The target is the bacterial antitoxin HicB.

Target sequence: MLKNDHYTYRITWSEEDGEYVGLCADFQSLSWLADEPEAALQGIRQLVADVVADLHASGEPVPVPLASKKFSGHFMVRVPPELHRQLALEAAESGVSLNRLASDKLRREGS

Starting binder sequence: SSEVAIAIRLAWEFAEMLEEDPKDKEAAEGLRAALEIIDRYAREHGVKRFPKSQRKRYDELLAKN

The two are predicted to dock like this:
């Protein structure tokens, strides 16, 4: 019997695979395909539990659930040099910092 | 069970290494080894472990190596 965890799961239909895909946001490498959504959820939950047990046994850190984390708003991304140059020029032309320009673009694309 | 769970995590990690350095021969060897474990598990249990899009991404990374 699986114990409850606080990780974030998603079940989605895959037209290409003809199956439901169970995913966990906290463990991006993991998936489980099944013919029914309930089975996909059970499969991905079990797979996550197996990975967590492995991490504990090896003394490795277990991810803090995303639902529980605090976020500072600071993170780093790598972009192609051409895109970096385009953003820097656009920010200069617009009279804003690169961070402000990038933040505004991310907000618009996410809405 | 434990072996395949480790292999799934390792495949992701080696794929990330290949995205940063497509010619990293050790990362490619690691990805191939991890996929062999996952494929064996899938055959033995009659299940798929990856969506086709994710498997295609791994195959493309190996082809560029």

All structures and binding effects described here were computed, and none was measured.

## Step 1: position 51

Replacing P with H at binder position 51 weakened predicted binding. The loop proline had rested against the target's V21 and L33, whereas the histidine variant could not be placed reliably. That hydrophobic patch may suit a compact, rigid ring better than a larger, polar one. The starting design remained the template, the best design so far.

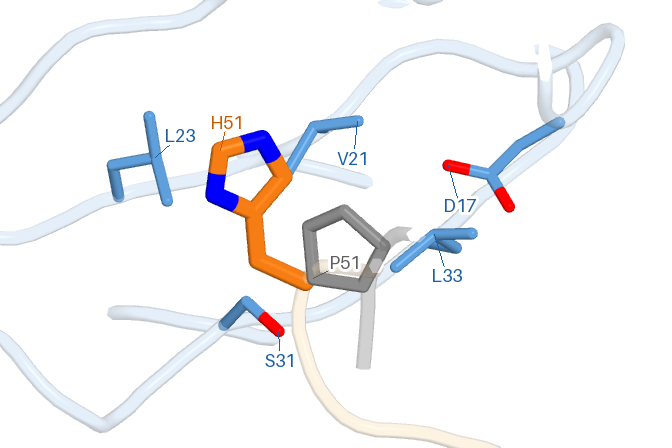
P to H at position 51, with the old side chain gray, the new one orange, and target residues including V21 and L33 blue. In every panel, a dashed line is a polar contact in that particular model; the discussion ignores those that don't recur across predictions.

## Step 2: position 6

I to F at position 6 left predicted binding about the same. The isoleucine, on the first helix, had touched target D54, while phenylalanine found no lasting partner. A hydrocarbon contact with an acidic residue was probably worth little, and the template kept I6.

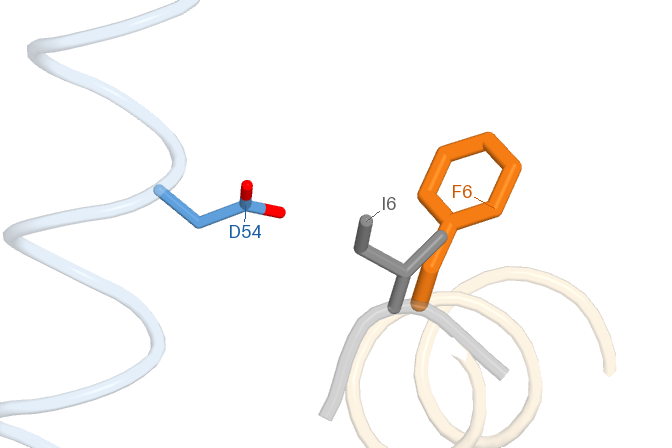
I to F at position 6, beside target D54.

## Step 3: positions 49 and 50

R to K at position 49, together with F to D at position 50, was far inferior by the score and was dropped. Binder R49 had hydrogen-bonded through its backbone to target S31 and lain against W32 and L47, while binder F50 only grazed target S29, S31 and L33. The variant had no dependable pose. Trading an aromatic ring for a charge may have unsettled the loop, but the two effects were not separated.

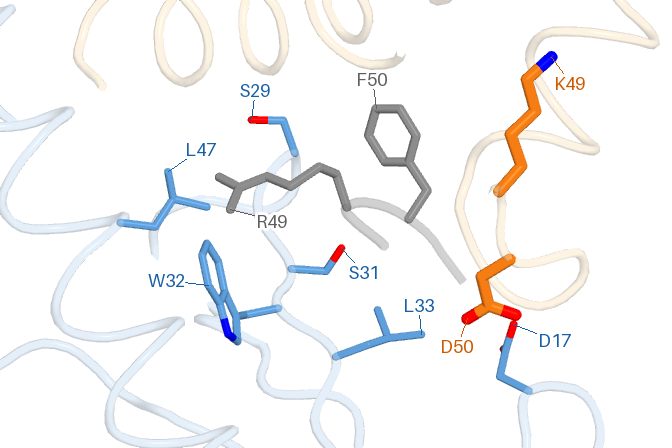
R to K at position 49 and F to D at position 50, overlaid on the template's pose near target S31, W32 and L33.

## Step 4: positions 12 and 52

With W to Y at position 12 and K to H at position 52, the binder was predicted to bind more weakly. Its W12 had covered target Q28 and S29, and its K52 had hydrogen-bonded to target E16 and D17. Both replacements shortened a side chain facing a target loop, so either could have been responsible. The new pose was uncertain, and neither was kept.

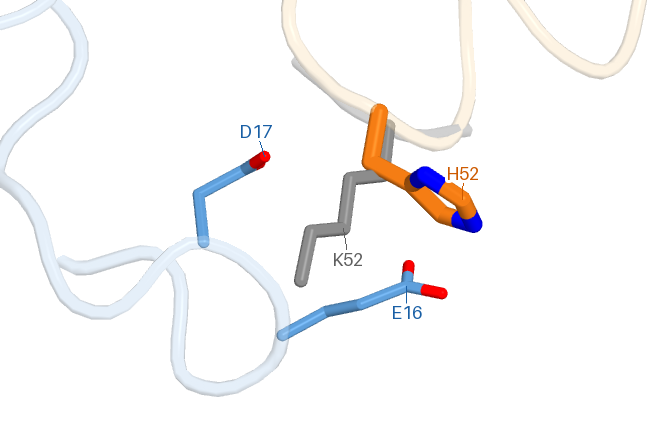
K to H at position 52, with target E16 and D17.

## Step 5: positions 6 and 51

I to G at position 6 plus P to W at position 51 was inferior by the score, so the template stood. The model was too uncertain to show what became of the contacts with target D54, V21 and L33. Glycine tends to destabilize helices, and tryptophan may have been too bulky for the proline's site.

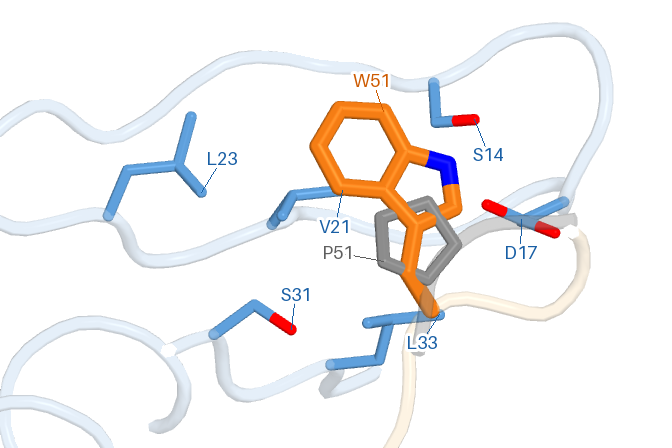
P to W at position 51, near target V21, L23 and L33.

## Step 6: position 12

Predicted binding was weaker after W to Q at position 12, and the template retained W12. The indole had offered a broad face to target Q28 and S29, whereas the glutamine variant lacked a convincing pose. A narrower, flexible side chain probably could not cover that loop as well.

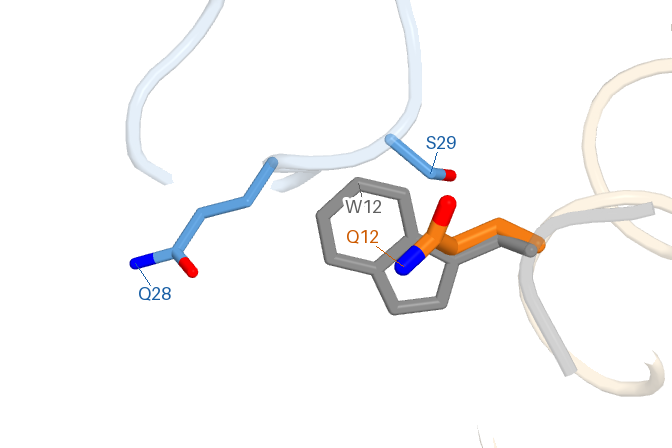
W to Q at position 12, with target Q28 and S29.

## Step 7: position 52

K to H at position 52, now on its own, was inferior by the score and was discarded. Lysine had nestled against target E16 and D17, hydrogen-bonding to the backbone of the first and through its own backbone to the second. No trustworthy pose emerged with histidine, which is shorter and mostly uncharged, and so presumably a poorer match for this acidic loop.

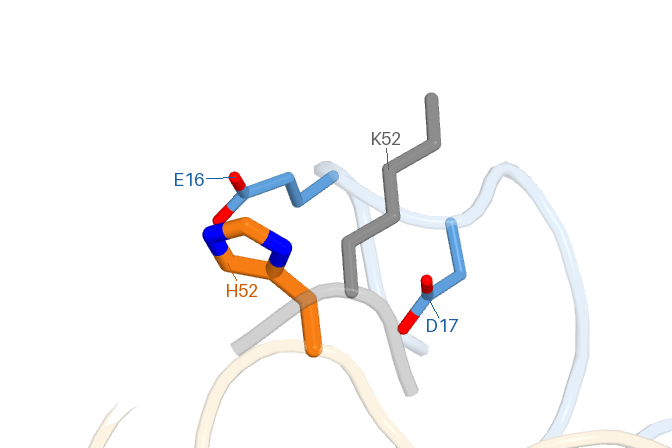
K to H at position 52, beside target E16 and D17.

## Step 8: position 54

Q to R at position 54 strengthened predicted binding. Glutamine, on the third helix, had only brushed target S29 and S31. Arginine hydrogen-bonded to the backbone of target Q28 and S29 and leaned on S29, although binder P51 lost contact with target L33. Its length and several hydrogen-bond donors likely suited the exposed loop backbone. This variant became the template.

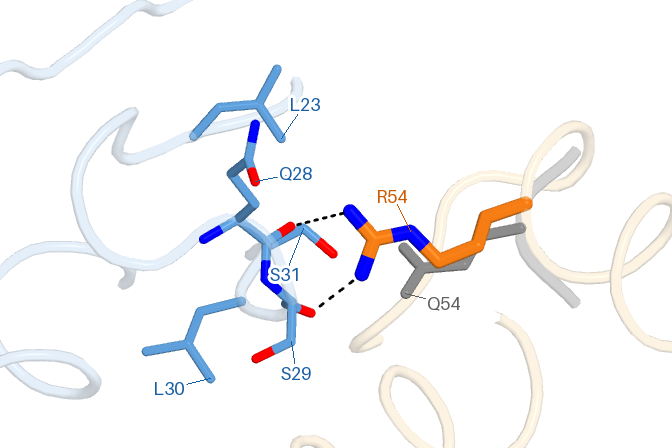
Q to R at position 54, near target Q28, S29 and S31.

## Step 9: position 52

K to F at position 52 made predicted binding much weaker, and K52 stayed. The variant could not be positioned with confidence. Phenylalanine has neither a charge nor a side-chain donor for target E16 and D17, which, alongside the histidine result, suggested a preference for a long, positive side chain.

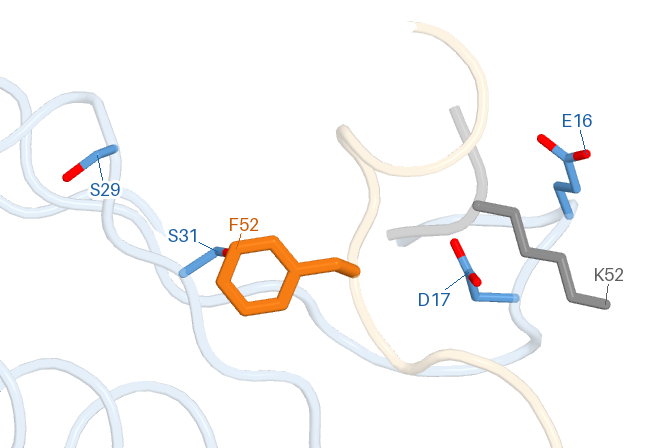
K to F at position 52, overlaid on the template's pose near target E16 and D17.

## Step 10: positions 54 and 59

A variant with R to I at position 54 and D to E at position 59 was predicted to bind more weakly and was set aside. Isoleucine lost the hydrogen bonds to target Q28 and S29, though binder P51 regained target L33. Position 59 made no consistent contact in either form, so losing arginine was the likelier cause.

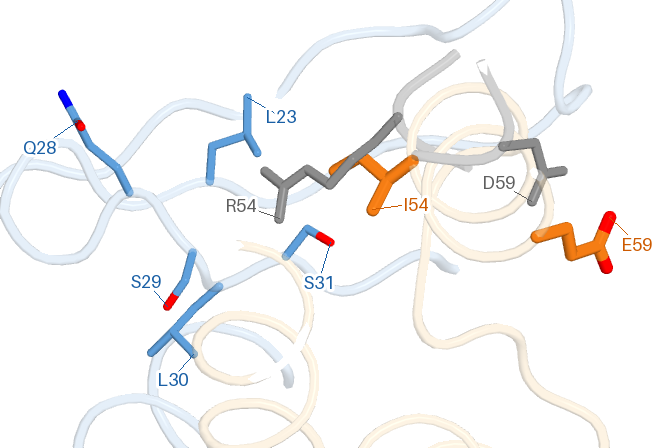
R to I at position 54 and D to E at position 59, with target Q28 and S29.

## Step 11: position 20

E to W at position 20 was about level by the score, leaving the template unchanged. Both side chains lay against target R78. An acid and an aromatic ring can each pair well with arginine, so one modest interaction may have substituted for another.

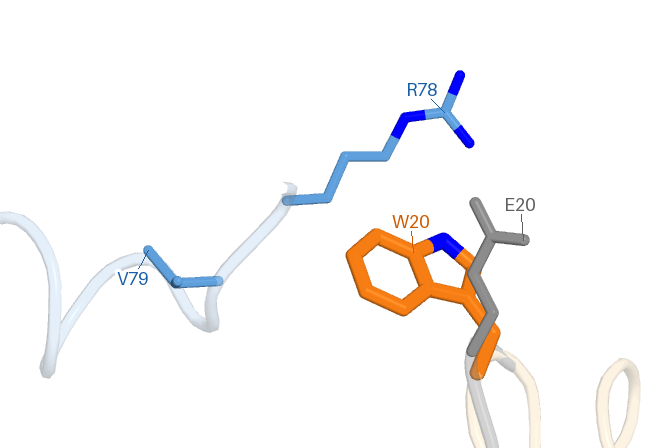
E to W at position 20, beside target R78 and V79.

## Step 12: position 54

R to P at position 54 was far inferior by the score and was not adopted. The arginine's bonds to target Q28 and S29 were no longer possible, and no reliable pose remained. Proline also lacks a backbone NH, so it may have distorted the third helix, which carries binder K52.

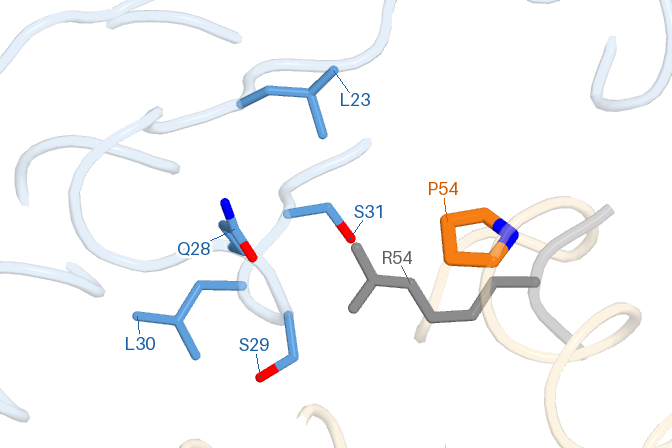
R to P at position 54, near target Q28 and S29.

## Step 13: position 8

After I to M at position 8, the binder was predicted to bind more tightly. In the template, isoleucine had touched target S29 and L30, whereas methionine reached L30, S31 and L47. Its longer, unbranched chain plausibly fitted the two leucines better. Binder R54 stopped leaning on target S29 but kept its hydrogen bonds. M8 was carried forward.

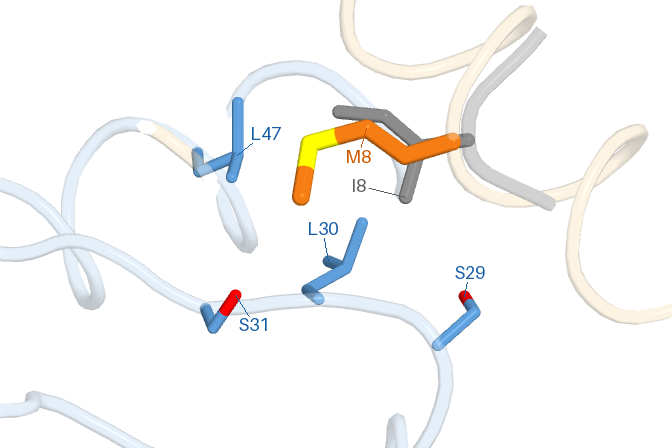
I to M at position 8, with target S29, L30, S31 and L47.

## Step 14: position 10

L to A at position 10 made little difference to predicted binding. Neither side chain engaged the target consistently, which probably explained the tolerance. The template kept L10.

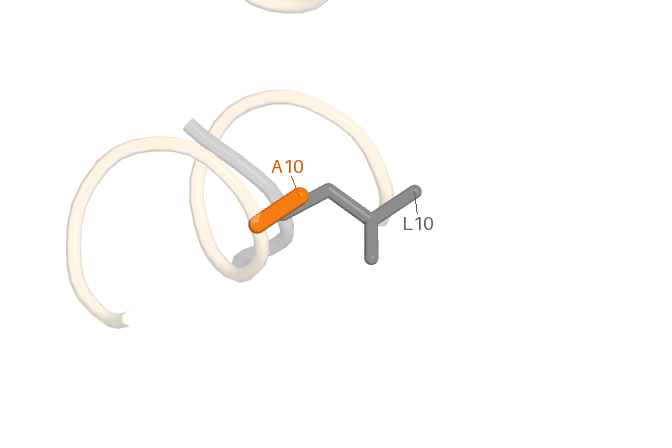
L to A at position 10, with no target residue near enough to show.

## Step 15: position 54

R to Y at position 54 roughly matched the template by the score, and R54 stayed. Tyrosine preserved the hydrogen bond to the backbone of target Q28 and exchanged the one to S29 for packing against L23 and S29. Given the glutamine, isoleucine and proline results, reaching that backbone with a donor seemed more important than charge.

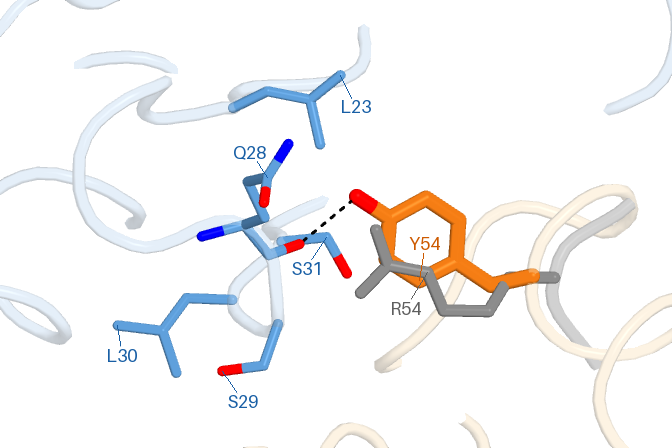
R to Y at position 54, near target L23, Q28 and S29.

## Step 16: positions 2 and 48

S to R at position 2 with K to M at position 48 left predicted binding essentially unchanged. Binder R2 lay against target D50 and A53 instead of hydrogen-bonding to D54. Binder M48 touched target W32, giving up lysine's salt bridge to E19 and backbone bond to L33.

Binder R49 took over the bridge to target E19 while releasing S31 and W32, and binder P51 picked up target S31 and L33. These gains and losses may have cancelled out. Neither replacement was retained.

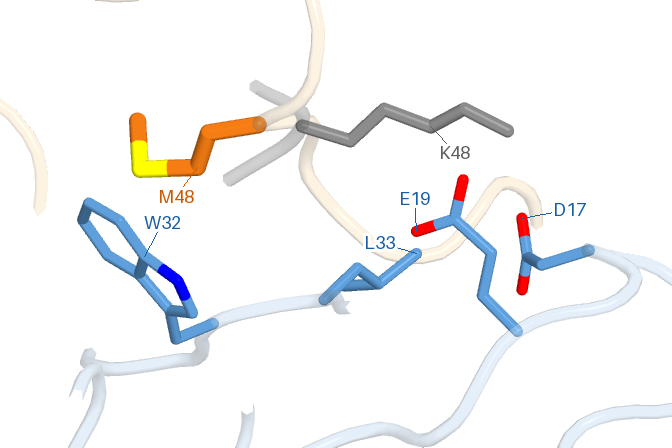
K to M at position 48, with target E19, W32 and L33.

## Step 17: position 2

S to N at position 2 was comparable by the score, so S2 remained. Serine's hydrogen bond to target D54 gave way to a glancing contact with D50, suggesting that this bond near the helix tip contributed little.

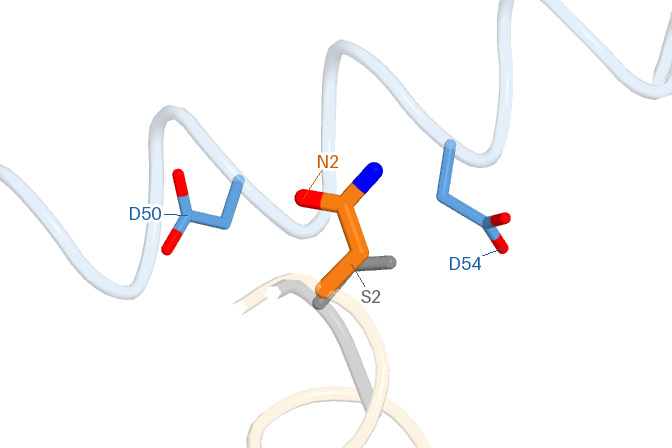
S to N at position 2, beside target D50 and D54.

## Step 18: positions 6 and 49

I to R at position 6, combined with R to L at position 49, was superior by the score, and both entered the template. Where isoleucine had only skimmed target D54, arginine formed a salt bridge. Leucine preserved the backbone hydrogen bond to target S31 and the contact with W32, which binder Y41 now also touched. The charge pair and a more hydrophobic setting for target W32 could each have helped, but neither replacement was tested alone.

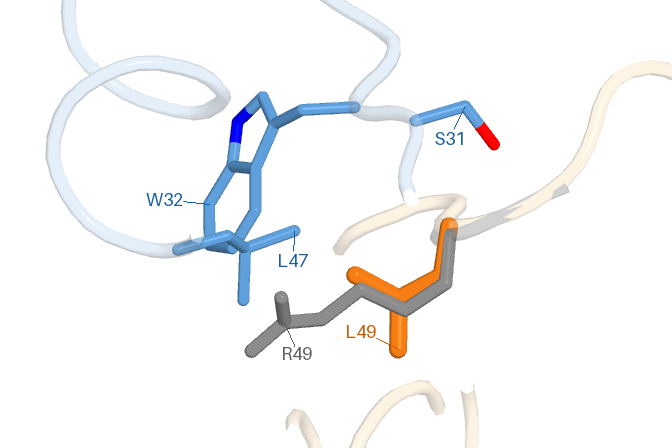
R to L at position 49, with target S31, W32 and L47.

## The best design and what the predictions favored

The best design came from step 18 and carried R6, M8, L49 and R54. It was predicted to bind far more tightly than the start, with a confidently modelled interface.

Final binder sequence: SSEVARAMRLAWEFAEMLEEDPKDKEAAEGLRAALEIIDRYAREHGVKLFPKSRRKRYDELLAKN

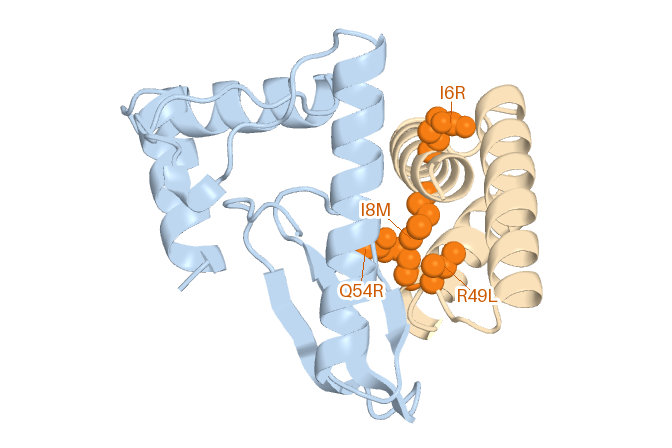
The final complex, with the target pale blue, the binder pale orange, and side chains that differ from the start as orange spheres.

On the binder's first helix, the predictions favored a flexible hydrophobic side chain at position 8, against target L30 and L47, and tryptophan at position 12, over target Q28 and S29. Arginine at position 6, facing target D54, was favored jointly with leucine at position 49, against target W32.

In the binder's loop, K48 and L49 made backbone hydrogen bonds to target L33 and S31, and compact P51 suited target V21. Binder Y41 and V47 added packing on target W32. On the third helix, the predictions preferred lysine at position 52 for target E16 and D17, and a long donor, arginine or tyrosine, at position 54 for the backbone of target Q28. Binder K56 also formed a salt bridge with target E16, though it was never varied.

Binder positions 2, 10 and 20 tolerated the replacements tried. The predictions argued against glutamine at 12, histidine at 51, histidine or phenylalanine at 52, and proline at 54. Aspartate at 50, tryptophan at 51 and isoleucine at 54 also looked best avoided, although that evidence came only from paired replacements.